Editing a minibinder against a Morganellaceae phage protein

The target is a phage protein from Morganellaceae, or possibly one domain of it: MNMTQKTPWNPCQKAIQRVKDPLPIPTECHYCNGDVTIAHHENVFGKAYSKWPWLYICTECRAYVGMHPFTDIPLGTLADKATRNARMSGHRHFEEMRDKIGFERTDAYKFLAKRLGINFRKCHFGWFDIDTCYRAKEICENMIIKRGSNYE

The starting binder has 90 residues: NEDEDYYDFVEEILIEILKEVIEKGDIDAFMVLMDMMIDIDFEDEESYKELKQLKREFVEKLSKEEKIKLKKFAEENGFTEYFKFIIKKQ

This is the structural model for those sequences.
Amino acid sequence: MNMTQKTPWNPCQKAIQRVKDPLPIPTECHYCNGDVTIAHHENVFGKAYSKWPWLYICTECRAYVGMHPFTDIPLGTLADKATRNARMSGHRHFEEMRDKIGFERTDAYKFLAKRLGINFRKCHFGWFDIDTCYRAKEICENMIIKRGSNYE
Amino acid sequence: NEDEDYYDFVEEILIEILKEVIEKGDIDAFMVLMDMMIDIDFEDEESYKELKQLKREFVEKLSKEEKIKLKKFAEENGFTEYFKFIIKKQ
Repeated sequence: MNMTQKTPWNPCQKAIQRVKDPLPIPTECHYCNGDVTIAHHENVFGKAYSKWPWLYICTECRAYVGMHPFTDIPLGTLADKATRNARMSGHRHFEEMRDKIGFERTDAYKFLAKRLGINFRKCHFGWFDIDTCYRAKEICENMIIKRGSNYE
Repeated sequence: NEDEDYYDFVEEILIEILKEVIEKGDIDAFMVLMDMMIDIDFEDEESYKELKQLKREFVEKLSKEEKIKLKKFAEENGFTEYFKFIIKKQ
């Protein structure tokens, strides 16, 4: 009876219940319509980098996204290389704006969501497509520049 | 119930993993974890502050040779923004 080890096929129910606004499990890739499967980090990166080393990955174009630890809930939408880079760039600029302006985390996300024209609960960099990432970056950059001009 | 206790440790487990990665100097693991953690919504400021400190510690430990290896890994896996972040902090 080896039923105690958690996997995406036997996830932790309490972990699932604590995920806010969970995204649906992806079954088809939005880039190429290929099938989506669960893959282990070893099969994608050559080794495991986490205690929850599981991804949703497109079998055709290899776009992927991780899972909330101990769940089968995707952390975001499938992302190709360009989208992952854009998410990281946008997030870095968001954190820089936060530091320079002095936003509390929640207030910063409310500001960003308002400028993007989206629901605050959907304002996650891991949910953004590449165009939304660029818009988020520009919004944060402009806020930093505007703050600097006010101190001239 | 073990499942209940399991969830309460998620943020602590992620912080523990980062500390181990930093101690081992496992650059590849750091990049993958940063990508995964961009989507994790840390609810309290103390966990957020600890994460920022761990990122700073990692950057301070990187050698020139490790940065070169990291650039290649980042380009192959779509993590070039974290590579640029690490270079900027140096």

All structures here, and all verdicts on whether an edit helps, hurts or preserves binding, are computed rather than measured.

1. Does G78P favor or disfavor predicted binding? The binder's G78 sits in a loop, grazing the target's K81, R84 and N85. The edit is predicted to disfavor binding and is dropped. The variant cannot be placed reliably on the target, perhaps because proline forbids a backbone shape that glycine allows.

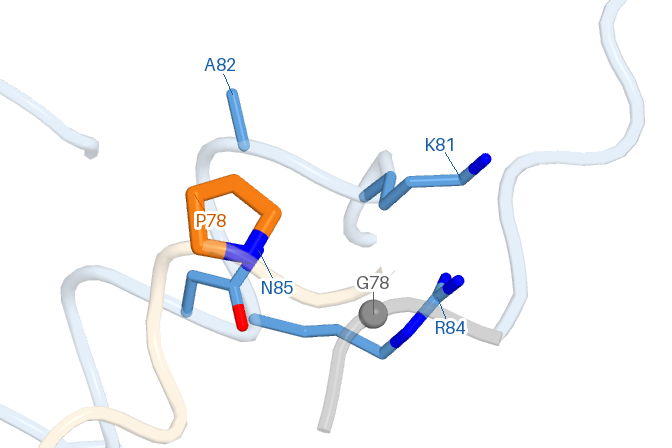
G78P overlaid on the earlier pose near target K81, R84 and N85, with the old residue gray, the new one orange and the target blue. Only one of the repeated predictions is pictured each time, with dashes for its possible hydrogen bonds; the description keeps to bonds found in a majority of the models.

2. Would I regret ordering D26S, which removes a binder loop's salt bridge to target K47? Not really: predicted binding is about the same, and the working design keeps D26. The serine only brushes target Y49, while binder D28 gains a hydrogen bond to that tyrosine. The bridge seems dispensable.

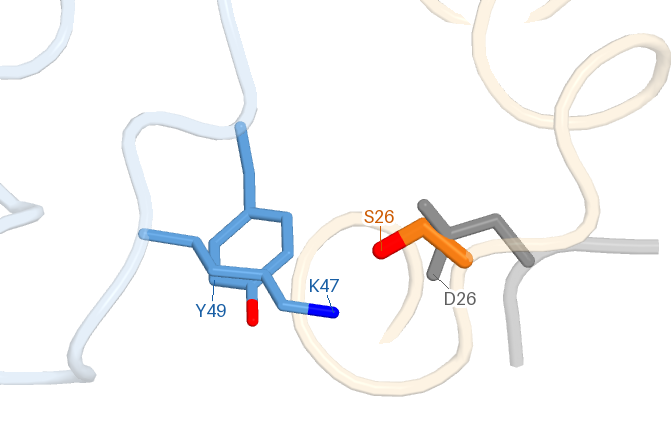
D26S beside target K47 and Y49.

3. The binder's loop residue E4 rests against target K14 and forms a salt bridge with it. Is the E4L variant predicted to bind more tightly than the working design? No, modelled binding is weaker, so E4 stays. No dependable pose emerges, leaving no contacts to explain why leucine fares poorly.

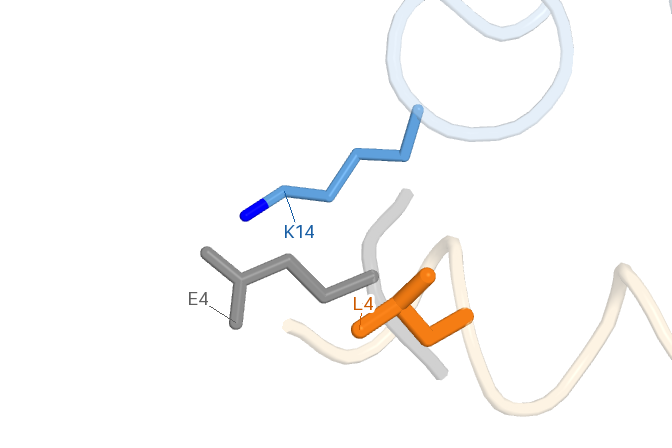
E4L beside target K14.

4. Are I13A and D41E together predicted to make a stronger binder? In the binder's first helix, I13 grazes target K51, while its loop residue D41 pairs with target R105. No, the variant is expected to bind about as well, and neither edit is kept. A13 has no steady target contact and E41 retains the salt bridge. Little may change because one contact was marginal and the other keeps its charge.

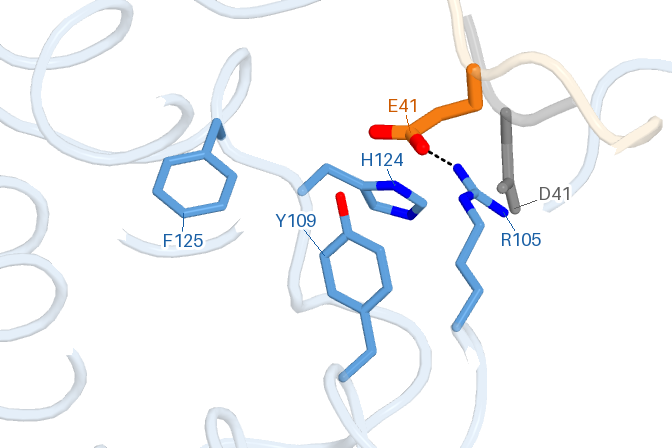
D41E among target R105, Y109, H124 and F125.

5. In the binder's third helix, E45 forms a salt bridge with target R98 but lies near the like charge of target E104. Is E45M better, worse or a tie? It is a predicted tie, and E45 stays. Losing an attraction and a repulsion together could cancel out, though the variant's placement is too uncertain to confirm that.

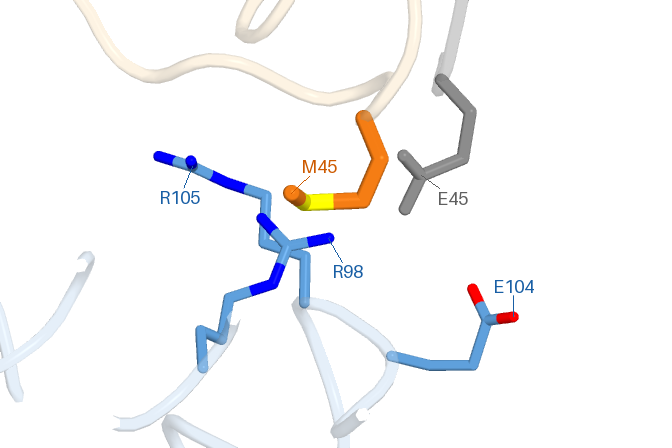
E45M overlaid on the earlier pose near target R98, E104 and R105.

6. Does I17E help or hinder modelled binding? The isoleucine, in the binder's first helix, leans on target K51. The edit is predicted to help and joins the working design. E17 still touches K51, now also lies against target S50, and hydrogen bonds to both S50 and the K51 backbone. Glutamate probably suits this polar patch because its carbon stem preserves packing while its tip accepts hydrogen bonds.

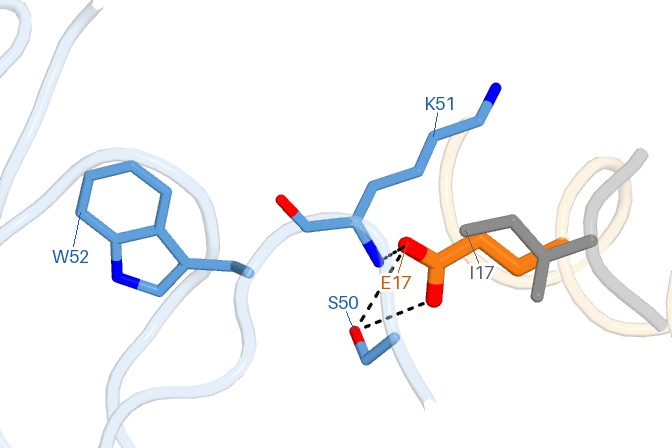
I17E beside target S50, K51 and W52.

7. Would I regret ordering E4F with K52E? At this point the binder's E4 simply rests on target K14, and its K52, in the third helix, pairs with target D99. No, predicted binding improves greatly, and both edits are carried forward. F4 settles against target K6 and C12, and E52 forms a salt bridge with target R92. Elsewhere, binder I13 and E16 gain packing against target K51, and binder D35 gains a hydrogen bond to target Y64. The ring's broad surface, the reversed charge or both could be responsible, since neither edit is tested alone.

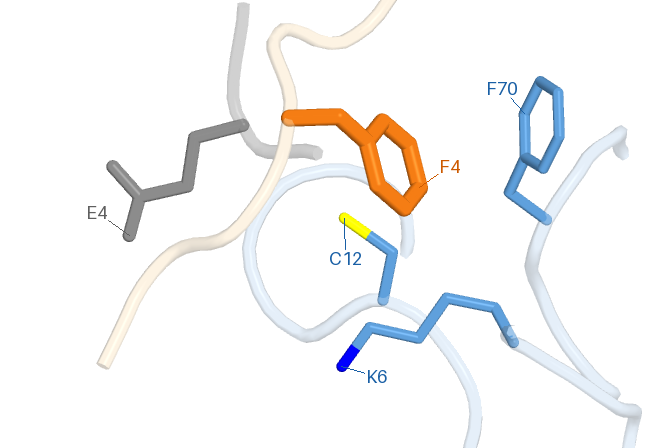
E4F near target K6, C12 and F70.

8. Is a variant with D35I and E76F expected to bind more tightly than the working design? In the binder's second helix, D35 touches target F45 and Y64, hydrogen bonds to Y64, and holds target R84 through a salt bridge and a backbone hydrogen bond. Binder E76, in the fourth helix, skims target K81 and N85. No, modelled binding is weaker, and both edits are dropped. The pose shifts, with I35 keeping the aromatic neighbors but none of the polar links, and F76 making a backbone hydrogen bond to K81. Losing the aspartate's links is a plausible cause, but the two edits cannot be separated.

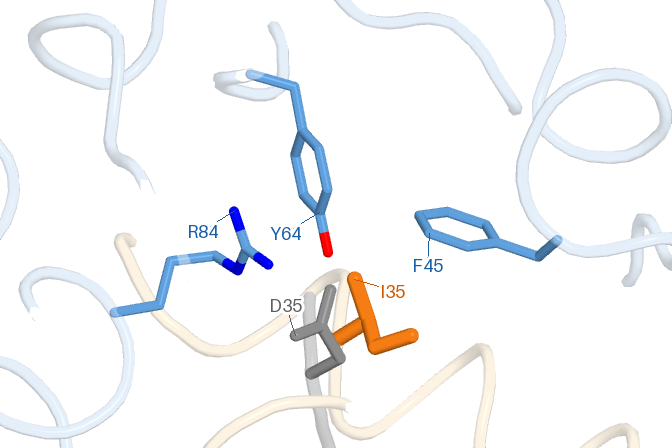
D35I among target F45, Y64 and R84.

9. Is the E43H variant expected to be a stronger binder? E43 lies in a binder loop, just within reach of target R105. No, the variant is predicted to bind about as well, and E43 remains. Histidine makes equally faint contact with R105, which suggests that this side chain contributes little.

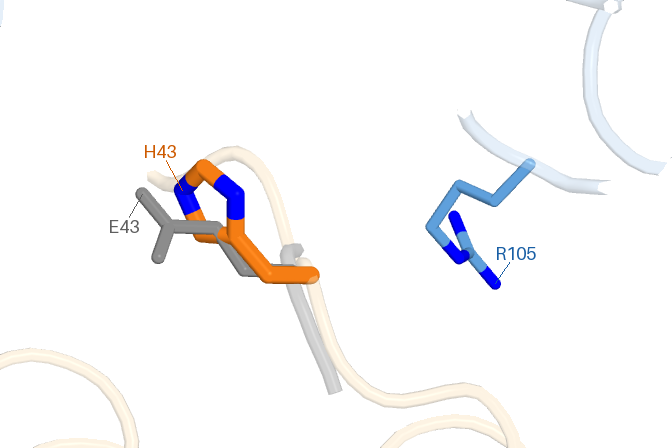
E43H beside target R105.

10. Y48, in the binder's third helix, lies against target E95 and R105. Is Y48Q better, worse or a tie? Far worse, by prediction, so the tyrosine stays. The variant has no trustworthy pose to inspect, but glutamine may lack the flat surface needed to support those long target side chains.

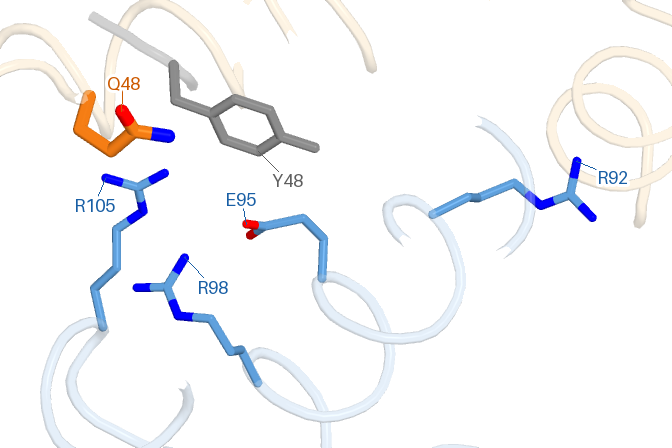
Y48Q among target R92, E95, R98 and R105.

11. Does F42S favor or disfavor computed binding? F42, in a binder loop, makes only glancing contact with target E95, R105 and Y109. The edit strongly disfavors predicted binding and is discarded. S42 makes a backbone hydrogen bond to R105, but the pose shifts, and binder D35 and I38 each lose a contact with target R84. The phenylalanine's own target contacts hardly explain so large a loss, so its ring may help hold the binder in shape.

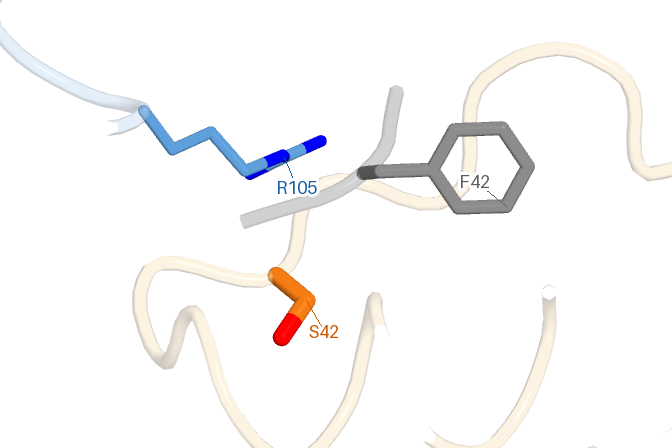
F42S beside target R105.

12. In the binder's second helix, D39 nestles against target V65 and L75, hydrogen bonds to the backbone of target G66, and forms salt bridges with target R84 and R87. Would I regret ordering D39Q? Probably: computed binding gets much worse, and D39 stays. Of those contacts, glutamine keeps only the packing against L75. A neutral amide is likely a poor substitute for a carboxylate beside these arginines.

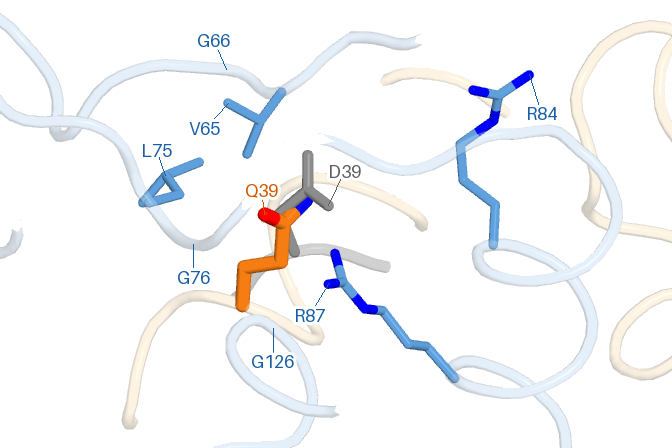
D39Q among target V65, G66, L75, R84 and R87.

13. Is the I38W variant predicted to bind more tightly than the working design? I38, also in the binder's second helix, fits against target R84, R87 and M88. No, computed binding is far weaker, and the edit is left out. No reliable arrangement of the complex emerges, possibly because tryptophan is too bulky for the space isoleucine fills.

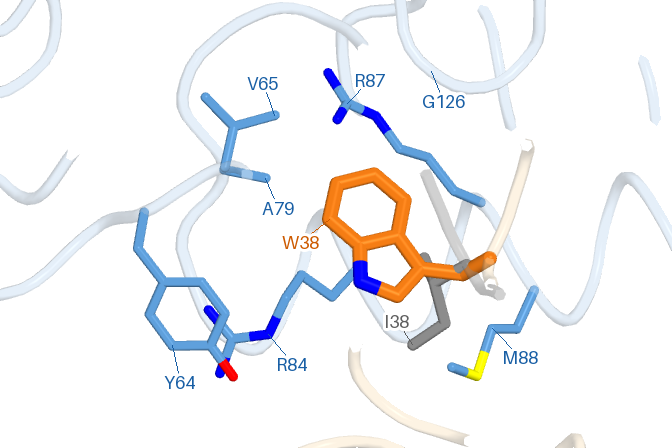
I38W among target Y64, R84, R87 and M88.

14. Is the D39E variant expected to be a stronger binder? The edit lengthens the binder's acid that meets target V65, G66, L75, R84 and R87, without changing its charge. No, binding is predicted to be much weaker, so the aspartate stays. E39 keeps the L75 contact and the R87 bridge but loses its links to V65, G66 and R84. Taken with D39Q, this suggests that charge alone is insufficient and that the site needs aspartate's shorter reach.

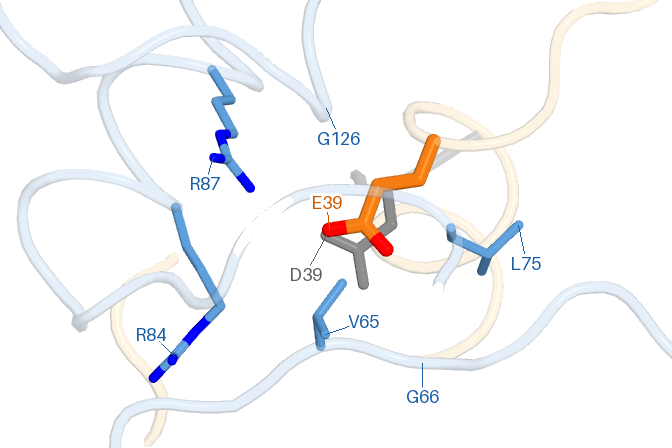
D39E among target V65, G66, L75, R84 and R87.

15. The binder's loop residue D5 lightly brushes target K14. Is D5E better, worse or a tie? The prediction is a tie, and the working design is unchanged. E5 makes a backbone hydrogen bond to target R18 with no evident benefit, perhaps because this peripheral position accepts either acid.

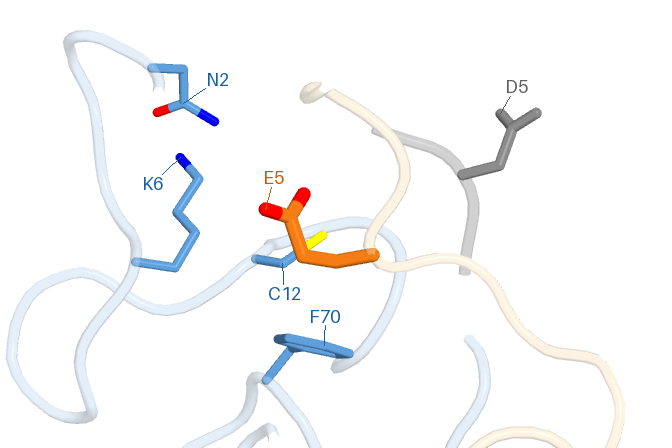
D5E with target N2, K6, C12 and F70.

The best design comes from trial 7, carries E4F, I17E and K52E, and is predicted to bind far better than the start, with a confidently modelled interface: NEDFDYYDFVEEILIEELKEVIEKGDIDAFMVLMDMMIDIDFEDEESYKELEQLKREFVEKLSKEEKIKLKKFAEENGFTEYFKFIIKKQ

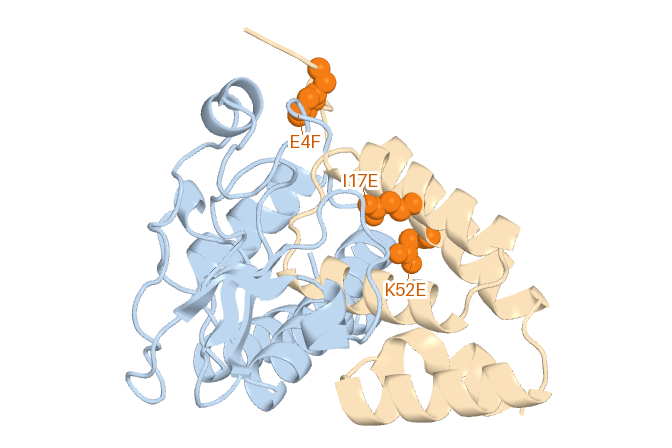
The whole final complex, with the target pale blue, the binder pale orange and the side chains changed by E4F, I17E and K52E as orange spheres.

The predictions favor a binder that places acids precisely against this target's basic and polar residues, with well-fitted packing alongside. The binder's second helix appears central: it wants aspartate at 39 for target R84 and R87, a modest hydrophobic side chain such as isoleucine at 38, and probably aspartate at 35 for target Y64 and R84. The binder's aromatic F42 and Y48 are worth keeping, as is glutamate at 17 for target S50 and K51. Binder F4 and E52 are favored as a pair, with F4 meeting target K6 and C12 and E52 meeting target R92.

Binder positions 5, 13, 26, 41, 43 and, less certainly, 45 tolerate the edits tried. The predictions argue against proline at 78, leucine at 4, tryptophan at 38, a smaller polar residue at 42 or 48, and a longer side chain at 39, even one with the same charge.